# Side-chain changes in a minibinder for the ribonuclease P protein component

The target was the ribonuclease P protein component.

Target sequence: MLAGAHRITAGDDYKLVVRRGVRIVGPHLVTYLRRNPEKAPARFGFIVAKSIGGAVRRNRVRRRLKAASFALLGSTRPGTDVVIRALPSSTDAPWSILHAELSDALEKFQRTSGPSGAGKNQATIRLDR

Starting binder sequence: MIKLKSTATLTKGGNYADMDIKYTAGNDVYRFSESKKYLIDGKKVIFKEITEMDELTDELRKNMLEHFEIHYEAFKKFIQ

Predicted complex (target, then binder):
């Protein structure tokens, strides 16, 4: 069970993560992530739009994403705000696929936002048109 | 008239490669990340995401997708 301390409850907090966070895009989920060092525990929010289906299907997807988030809580650094948007394809995906996709997104974000950048190969391309 | 700028940062390590794209259009900033893992299947998940974003005008969407194709080709070469 994902406890209330680990939930994003304020609408403004949701908007901040979605607007200012990094979108890690996968086939079933879009995961928005933002460092929030003033909120000590990691926090999760969920967006399951009506395009997913009726209320029963939306509630099922929401429950599965909550369970995946709870399973990954121990590997999520404190001060991380995570909003997970379910894509329509998530309704037919196995739980293990959703869990792995969320795990990959968290791992990527923590890799790029931490001090572990030493030894990376990196290239930058800029377009101004 | 809104100029579109984009910056792609391509990063790789022992077992990963990532493409991080930041688009700037006036005061709006959009940041996307995609893993080599999803490119292996020929999936352009950022392309699909931009295609389906309702808040974009047709002109902005078109320009973002043009920038994406250039970054995508660069990423493919980077991870060879």
């Amino acid at each position: 069970m994902l406890a209330g301390a680990h939930r994003i409850t304020a609408g403004d907090d949701y908007k901040l993560v979605v607007r200012r966070g990094v979108r890690i895009v996968g086939p079933h989920l879009v995961t928005y992530l933002r460092r929030n060092p003033e909120k000590a525990p990691a926090r999760f929010g969920f967006i399951v739009a009506k395009s997913i289906g009726g209320a029963v299907r939306r509630n099922r997807v929401r429950r599965r994403l909550k369970a995946a988030s709870f399973a990954l809580l121990g590997s999520t650094r404190p001060g991380t705000d995570v909003v997970i948007r379910a894509l329509p394809s998530s309704t037919d995906a196995p739980w293990s696929i959703l869990h792995a996709e969320l795990s990959d997104a968290l791992e990527k974000f923590q890799r790029t936002s931490g001090p572990s950048g030493a030894g990376k190969n990196q290239a930058t391309i800029r377009l101004d048109r | 008239m809104i100029k579109l700028k984009s910056t792609a940062t391509l990063t790789k390590g022992g077992n990963y490669a990532d493409m991080d794209i930041k688009y700037t259009a006036g005061n709006d900033v959009y940041r996307f990340s995609e893993s080599k893992k999803y490119l292996i299947d020929g999936k352009k998940v950022i392309f699909k995401e931009i295609t389906e974003m309702d808040e974009l005008t047709d002109e902005l969407r078109k320009n973002m997708l043009e920038h994406f194709e250039i970054h995508y080709e660069a990423f493919k070469k980077f991870i060879q």

All structures and binding changes described here were computed by a predictive model, not measured.

## Strand pairings and the first helix

The starting binder served as the template, meaning the best design so far. The first variant changed binder Lys12 to His and Phe32 to Lys. Lys12, in the first strand, had packed against target Asn121 and shared a backbone hydrogen bond with it, while Phe32, in the third strand, had rested on target Arg23. The variant was predicted to bind far worse and was dropped. The model could not place it reliably on the target. A lysine beside Arg23 may be repelled, but either change could have been responsible.

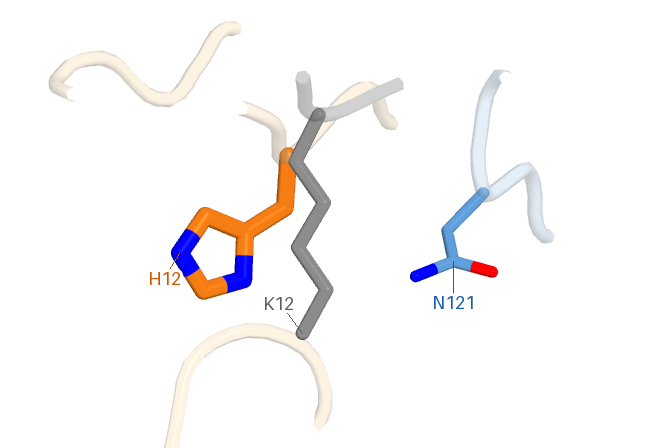
Lys12 to His near target Asn121, overlaid on the template's pose, with the old side chain gray, the new one orange and target residues blue. The close-ups each come from a single predicted structure, whose polar contacts are dashed; a bond that most other predictions lack is treated as absent in the text.

The next variant combined Leu4 to Tyr with Val29 to Glu. In the binder's first strand, Leu4 had made a backbone hydrogen bond to target Arg129; in the third, Val29 had only grazed target Arg19. Predicted binding was much worse, and the template stood. No dependable arrangement of the complex emerged, and the old contacts offered little explanation, since a backbone bond need not depend on the side chain.

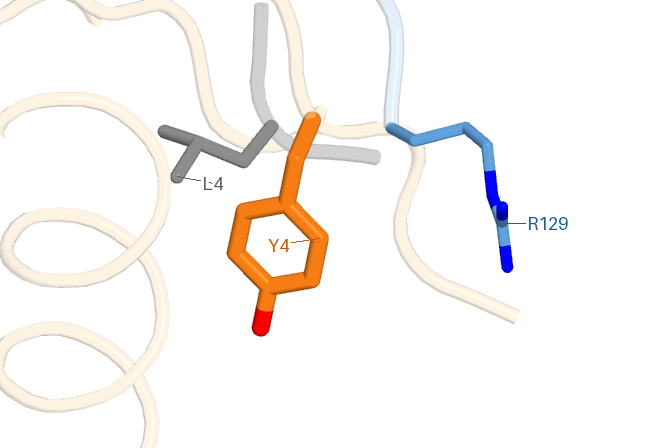
Leu4 to Tyr near target Arg129, overlaid on the template's pose.

Lys43 to Tyr altered a position in the binder's first helix that had no consistent contact with the target. This variant was predicted to bind better and became the template. Tyr43 also stayed clear of the target, but nearby binder residues gained packing: Lys37 and Tyr38 against target Asp104, and Asp41 against target Pro27. Binder Leu10 and Glu49 lost packing on target Ala123 and Val25, respectively, and binder Glu55 lost its salt bridge to target Arg23. The benefit was presumably indirect, perhaps through the seating of the helix and the preceding loop.

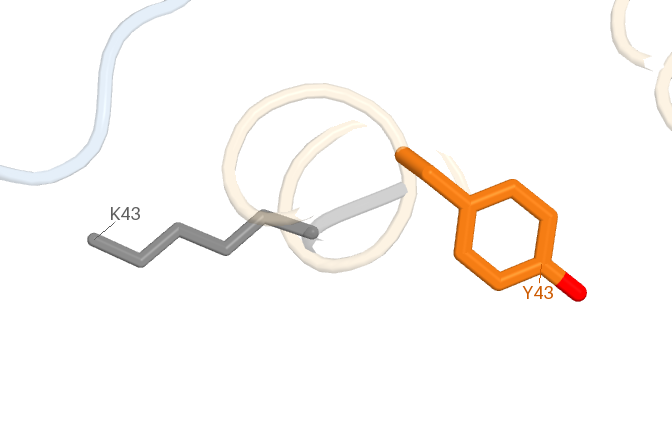
Lys43 to Tyr, with the earlier binder overlaid on the variant's pose and no target residue near enough to draw.

## The binder's sheet and second helix

Asp18 to Phe was then tried in the binder's second strand. The aspartate had packed against target Lys108 and formed salt bridges with both Lys108 and Arg111. The variant was predicted to bind far worse and was set aside. Its position on the target was uncertain. A neutral ring cannot balance those positive charges on the target's helix, so the loss of ion pairing was a likely cause.

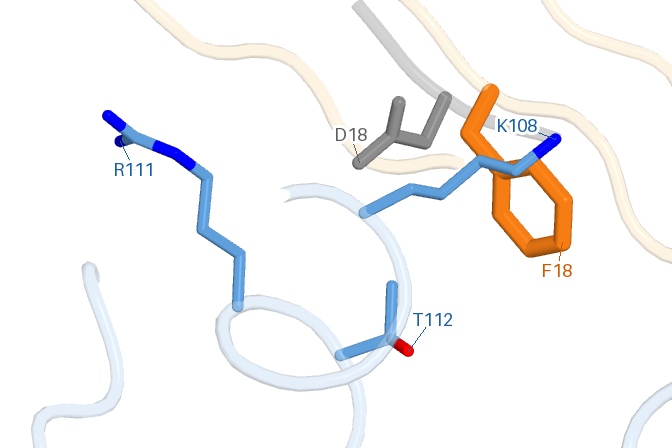
Asp18 to Phe, with target Lys108, Arg111 and Thr112.

Phe32 to Glu returned to the binder ring that lay against target Arg23. The model predicted much worse binding, leaving the template unchanged. It found no convincing docked structure, although glutamate could in principle pair with arginine. With charges of both signs now tried here, the lysine alongside another change, the position appeared to need its nonpolar ring. That ring may both support the arginine and help hold the binder's fold together.

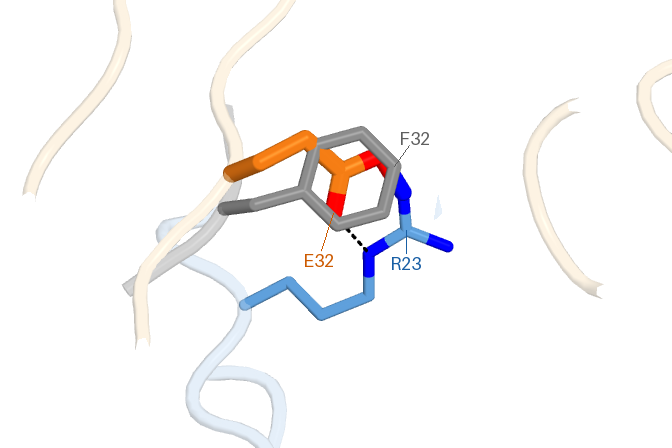
Phe32 to Glu, with target Arg23.

In the binder's second helix, Ala74 to Val enlarged a small residue that had packed against target Ile125. This variant, too, was predicted to bind far worse and was discarded. The model settled on no trustworthy binding mode. Valine branches close to the backbone and suits helices less well than alanine, so it may have crowded the site or disturbed the helix.

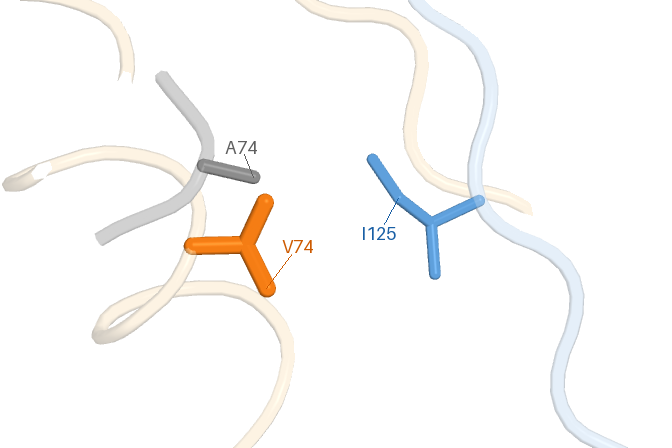
Ala74 to Val, with target Ile125.

Asp20 to Pro and Ser33 to His were made together. Asp20, in the binder's second strand, had formed a salt bridge with target Lys108. Ser33, in the third, had hydrogen-bonded to the same lysine, packed on target Ile24 and paired through its backbone with target Arg23 and Val25. Binding was predicted to be far worse, and neither change was kept. The complex could not be modelled with confidence. Proline removes a charge and interrupts strand hydrogen bonding, while histidine needs more room than serine; either could have been damaging.

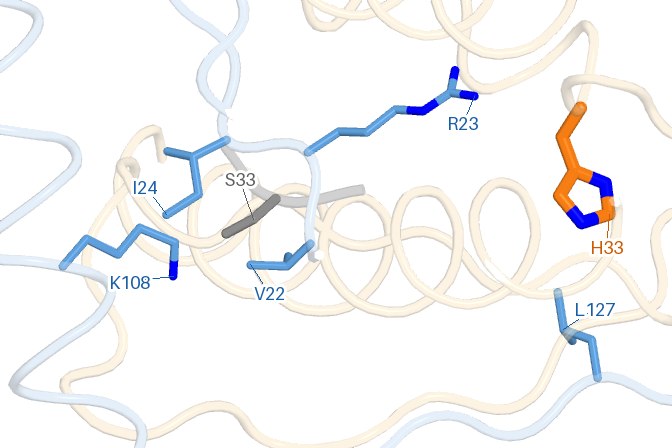
Ser33 to His, overlaid on the template's pose, with target Val22, Arg23, Ile24, Lys108 and Leu127.

Ile70 to Asn placed a polar group in the binder's second helix, where isoleucine had lain against target Leu127. The variant was predicted to bind much worse and was not retained. No reliable placement was obtained. An amide is a poor partner for leucine, so the change probably broke up a hydrophobic patch.

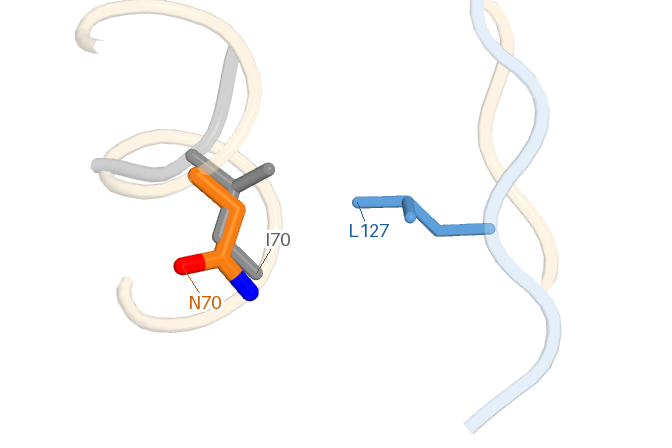
Ile70 to Asn near target Leu127, overlaid on the template's pose.

Ser33 to Thr added just a methyl group to the binder residue that met target Arg23, Ile24, Val25 and Lys108. Predicted binding was far worse, so serine remained. The docking was again uncertain. Because threonine keeps a hydroxyl and generally suits strands, the likeliest explanation was lack of space, which would also fit the earlier histidine variant.

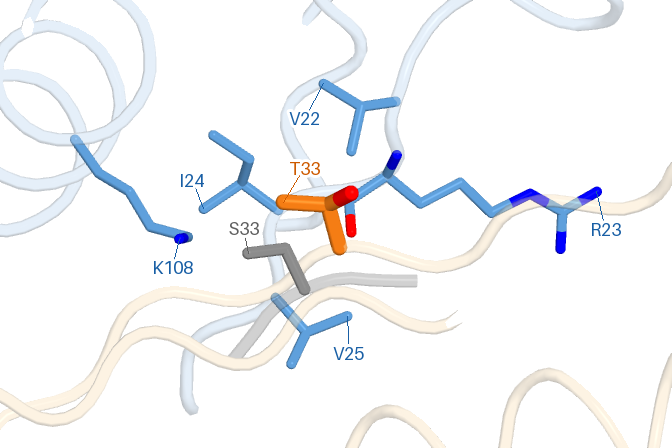
Ser33 to Thr, overlaid on the template's pose, with target Val22, Arg23, Ile24, Val25 and Lys108.

## Loops and neighboring strands

Met53 to Glu changed a binder loop residue that had only brushed target Arg23. The variant was predicted to bind far worse and was dropped. The model gave it no well-defined position, and so slight an original contact did not explain the result. Methionine may have been supporting the binder's own packing.

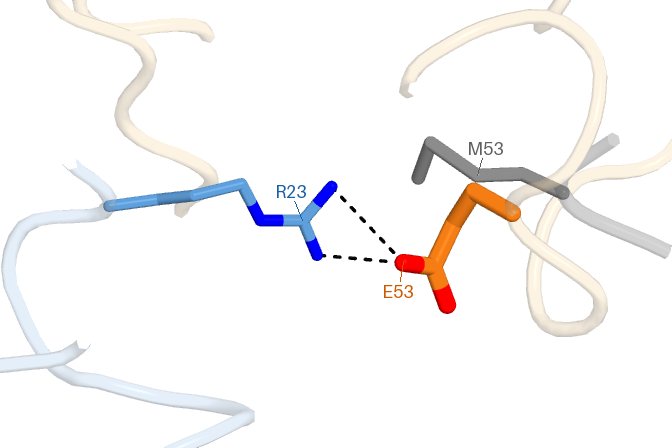
Met53 to Glu, with target Arg23.

Another variant paired Ala8 to Leu with Asp41 to Lys. Ala8, in the binder's first strand, had shared a backbone hydrogen bond with target Ile125, and Asp41, in the first helix, had rested on target Pro27. Much worse binding was predicted, and the template was retained. No credible complex was found. Leucine may have crowded the strand pairing, or the added positive charge may have been unfavorable near an arginine-rich target; the two effects could not be separated.

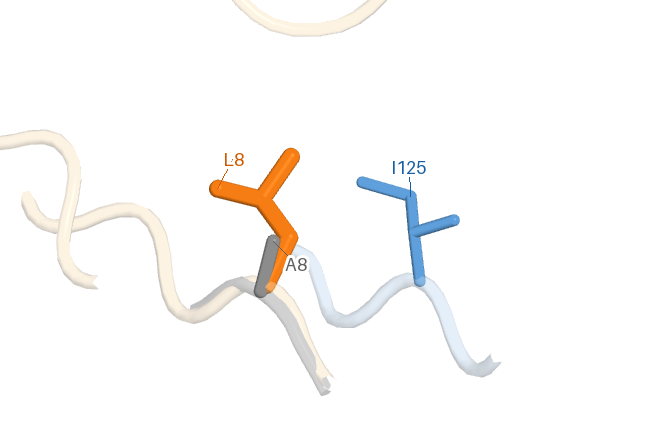
Ala8 to Leu near target Ile125, overlaid on the template's pose.

Leu10 to Tyr was combined with Tyr38 to Trp. In the binder's first strand, Leu10 had paired with the backbone of target Ala123 and packed on Ile125. Tyr38, in a binder loop, had packed on target Pro27 and Asp104 and hydrogen-bonded to the latter. The variant was predicted to bind far worse and was set aside. Tyr10 preserved the leucine's contacts and added packing on Ala123, while Trp38 lay against target Gly26, Pro27 and Glu101 but no longer engaged Asp104. Elsewhere, binder Glu49 gained a hydrogen bond to target Tyr32, and binder Ala74 lost its packing on Ile125. Losing the Asp104 bond was a plausible cause, although the bulkier Tyr10 might also have contributed.

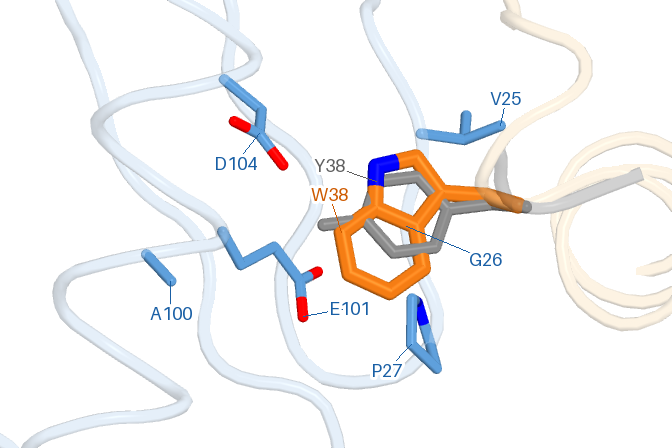
Tyr38 to Trp, with target Val25, Gly26, Pro27, Ala100, Glu101 and Asp104.

Asp20 to Tyr, made alone, replaced the binder carboxylate that had paired with target Lys108. The model predicted far worse binding, and aspartate was kept. Tyr20 packed on target Val22 instead. Binder Arg31 gained a hydrogen bond to the backbone of target Arg20, while binder Thr11 lost one to target Gln122, among other shifts. The new contacts apparently could not replace the salt bridge, which the proline variant had also given up.

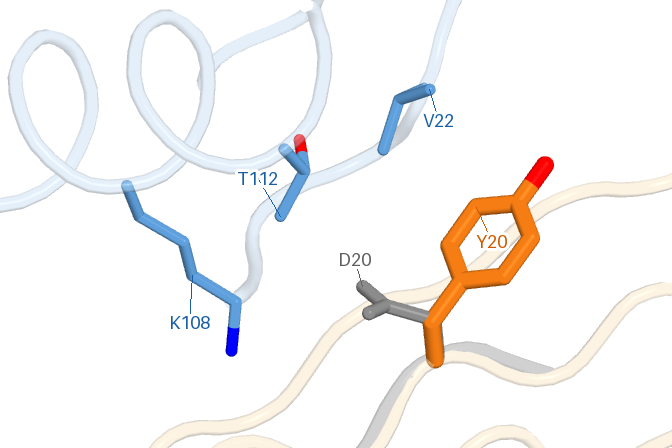
Asp20 to Tyr, with target Val22, Lys108 and Thr112.

## The target's C-terminus and the region around Val25

Asn15 to Asp and His67 to Phe were introduced together. Asn15 sat in a binder loop without lasting target contact. His67, in the second helix, had packed on target Leu127 and Arg129 and hydrogen-bonded to the Arg129 backbone. This variant was predicted to bind better and became the template.

Asp15 remained away from the target. Phe67 gave up the hydrogen bond but packed along target Leu127, Asp128 and Arg129. Binder Asn63 now packed against and hydrogen-bonded to Arg129, and binder Glu66 formed a salt bridge with it, while binder Lys5 and Ala74 lost packing on Asp128 and Ile125, respectively. The nonpolar ring may have seated the target's end more favorably, and the extra negative charge may have suited the basic target. Neither change could be credited alone.

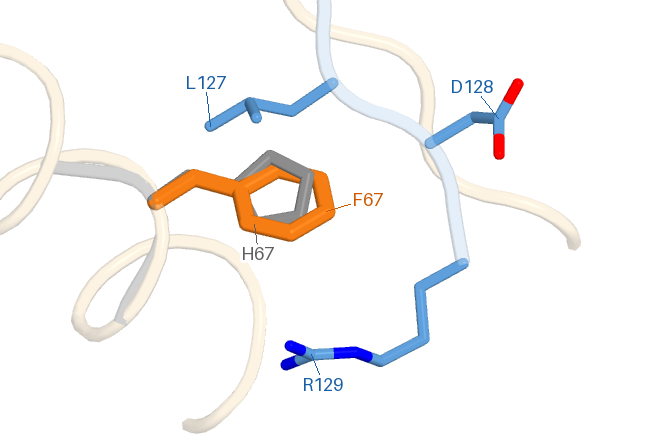
His67 to Phe, with target Leu127, Asp128 and Arg129.

Glu34 to Met affected a residue in the binder's third strand that had made only glancing contact with target Val25. Predicted binding was better, and this variant was carried forward as the template. Met34 touched Val25 just as lightly; binder Met53 gained packing on target Arg23, and binder Thr11 lost packing on target Lys120. These shifts did not clearly explain the gain, though an uncharged side chain may sit more easily near valine and the binder's own nonpolar residues.

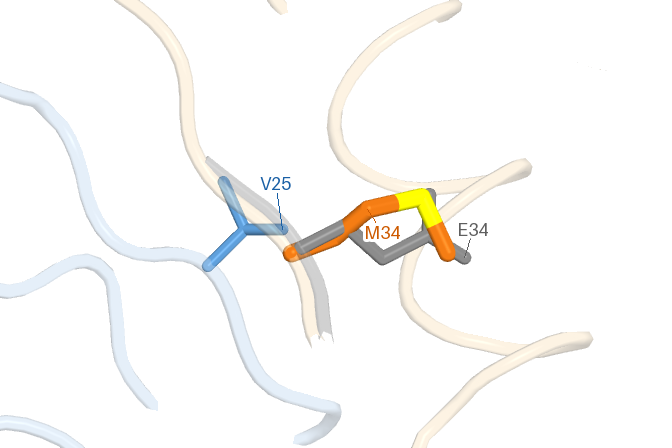
Glu34 to Met, with target Val25.

Tyr38 to Asn was next combined with Phe67 to Tyr. Binder Tyr38 had packed on target Gly26, Pro27 and Asp104, with a hydrogen bond to Asp104, and binder Phe67 had lain along target Leu127 to Arg129. The variant was predicted to bind far worse, and both changes were discarded. Asn38 only skimmed target Val25, Gly26 and Pro27. Tyr67 kept the ring's packing and added hydrogen bonds to the backbone of Asp128 and Arg129, and binder Thr11 regained contact with target Lys120. The lost contacts pointed toward position 38, although this pair could not establish that.

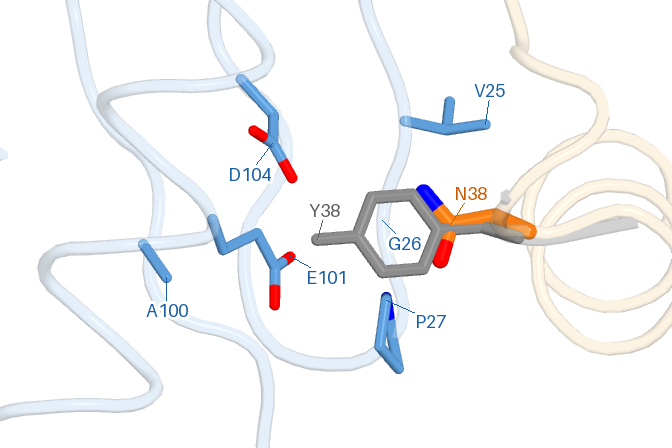
Tyr38 to Asn, with target Val25, Gly26, Pro27, Ala100, Glu101 and Asp104.

## The target's helix and adjoining segments

Tyr16 to Leu and Asp18 to Ser altered neighboring side chains on the binder's second strand. Tyr16 had packed on target Arg111, and Asp18 had formed salt bridges with target Lys108 and Arg111. Binding was predicted to be much worse, so the template stayed. The model could not dock the variant convincingly. Serine, like phenylalanine earlier, removed the negative charge at position 18, suggesting a need for charge regardless of size, though losing the Tyr16 ring may have added to the effect.

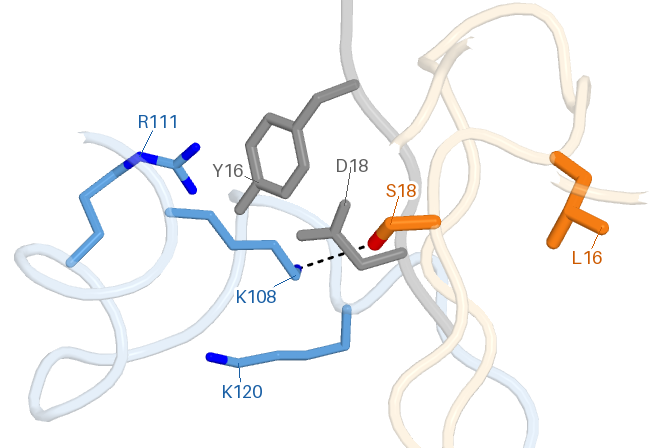
Tyr16 to Leu and Asp18 to Ser, with target Lys108, Arg111 and Lys120.

Phe78 to Leu shortened a residue near the end of the binder's second helix that had packed on target Asn121, Gln122 and Ala123. The variant was predicted to bind about as well as the template, which was kept. Leu78 lost those contacts and made only faint contact with target Ile125. The ring's packing at this edge of the interface therefore seemed dispensable.

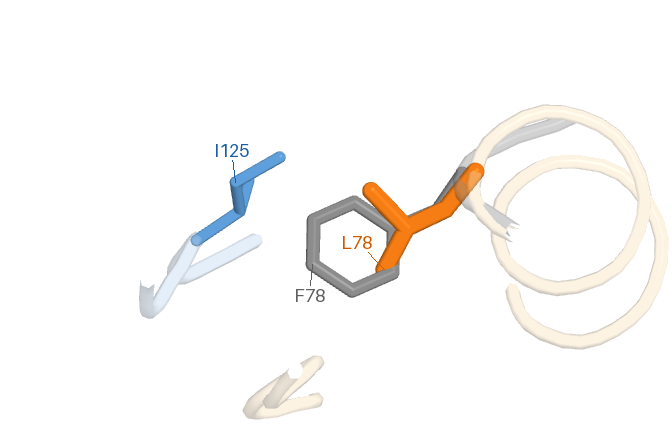
Phe78 to Leu near target Ile125, with the earlier binder overlaid on the variant's pose.

Tyr38 to Asn was also made alone, replacing the binder side chain that spanned target Gly26, Pro27 and Asp104. It was predicted to bind far worse and was not adopted. Asn38 again only brushed target Val25 to Pro27. This change was thus sufficient for a large predicted loss, leaving the effect of Phe67 to Tyr unresolved. Both asparagine and tryptophan had lost contact with Asp104, suggesting that tyrosine's particular reach and hydroxyl mattered.

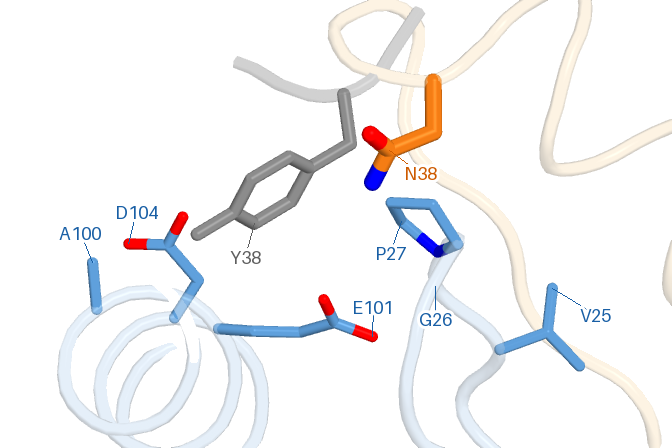
Tyr38 to Asn as a single change, with target Val25, Gly26, Pro27, Ala100, Glu101 and Asp104.

## What the predictions favored

The best design carried Asn15 to Asp, Glu34 to Met, Lys43 to Tyr and His67 to Phe. It was predicted to bind far better than the starting binder, with a confidently modelled interface.

Best binder sequence: MIKLKSTATLTKGGDYADMDIKYTAGNDVYRFSMSKKYLIDGYKVIFKEITEMDELTDELRKNMLEFFEIHYEAFKKFIQ

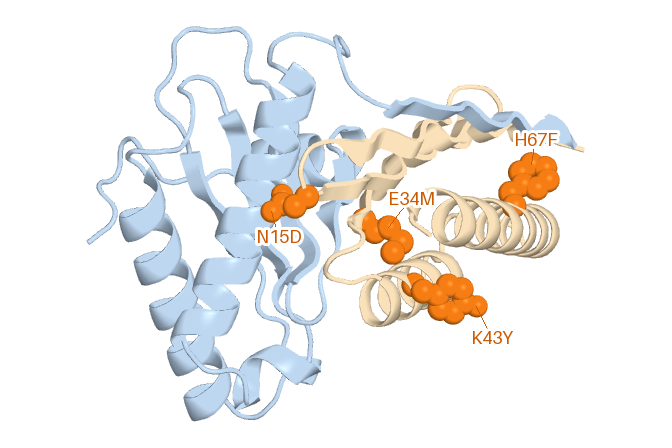
The whole complex, with the target pale blue, the binder pale orange and side chains that differ from the start as orange spheres.

The predictions favored a binder that paired backbones with two target segments: its first strand with Asn121 to Arg129, and its third with Arg23 to Val25. In the third strand, binder position 33 appeared to need a very small side chain, and position 32 a nonpolar ring against target Arg23. Aspartates at binder positions 18 and 20 complemented the target's Lys108 and Arg111, and tyrosine at 38 linked target Pro27 to Asp104.

Along the target's C-terminal strand, the predictions favored a hydrophobic residue at binder position 70 and a small one at 74. Phe67 fitted there as well, although it was introduced only together with Asp15, and position 78 tolerated leucine. Tyr43 and Met34 improved predicted binding with little or no direct contact, so positions bordering the interface were worth varying.

The changes to avoid were removing either aspartate, enlarging Ser33 or Ala74, replacing Tyr38, and putting polar or charged groups in place of Phe32, Met53 or Ile70.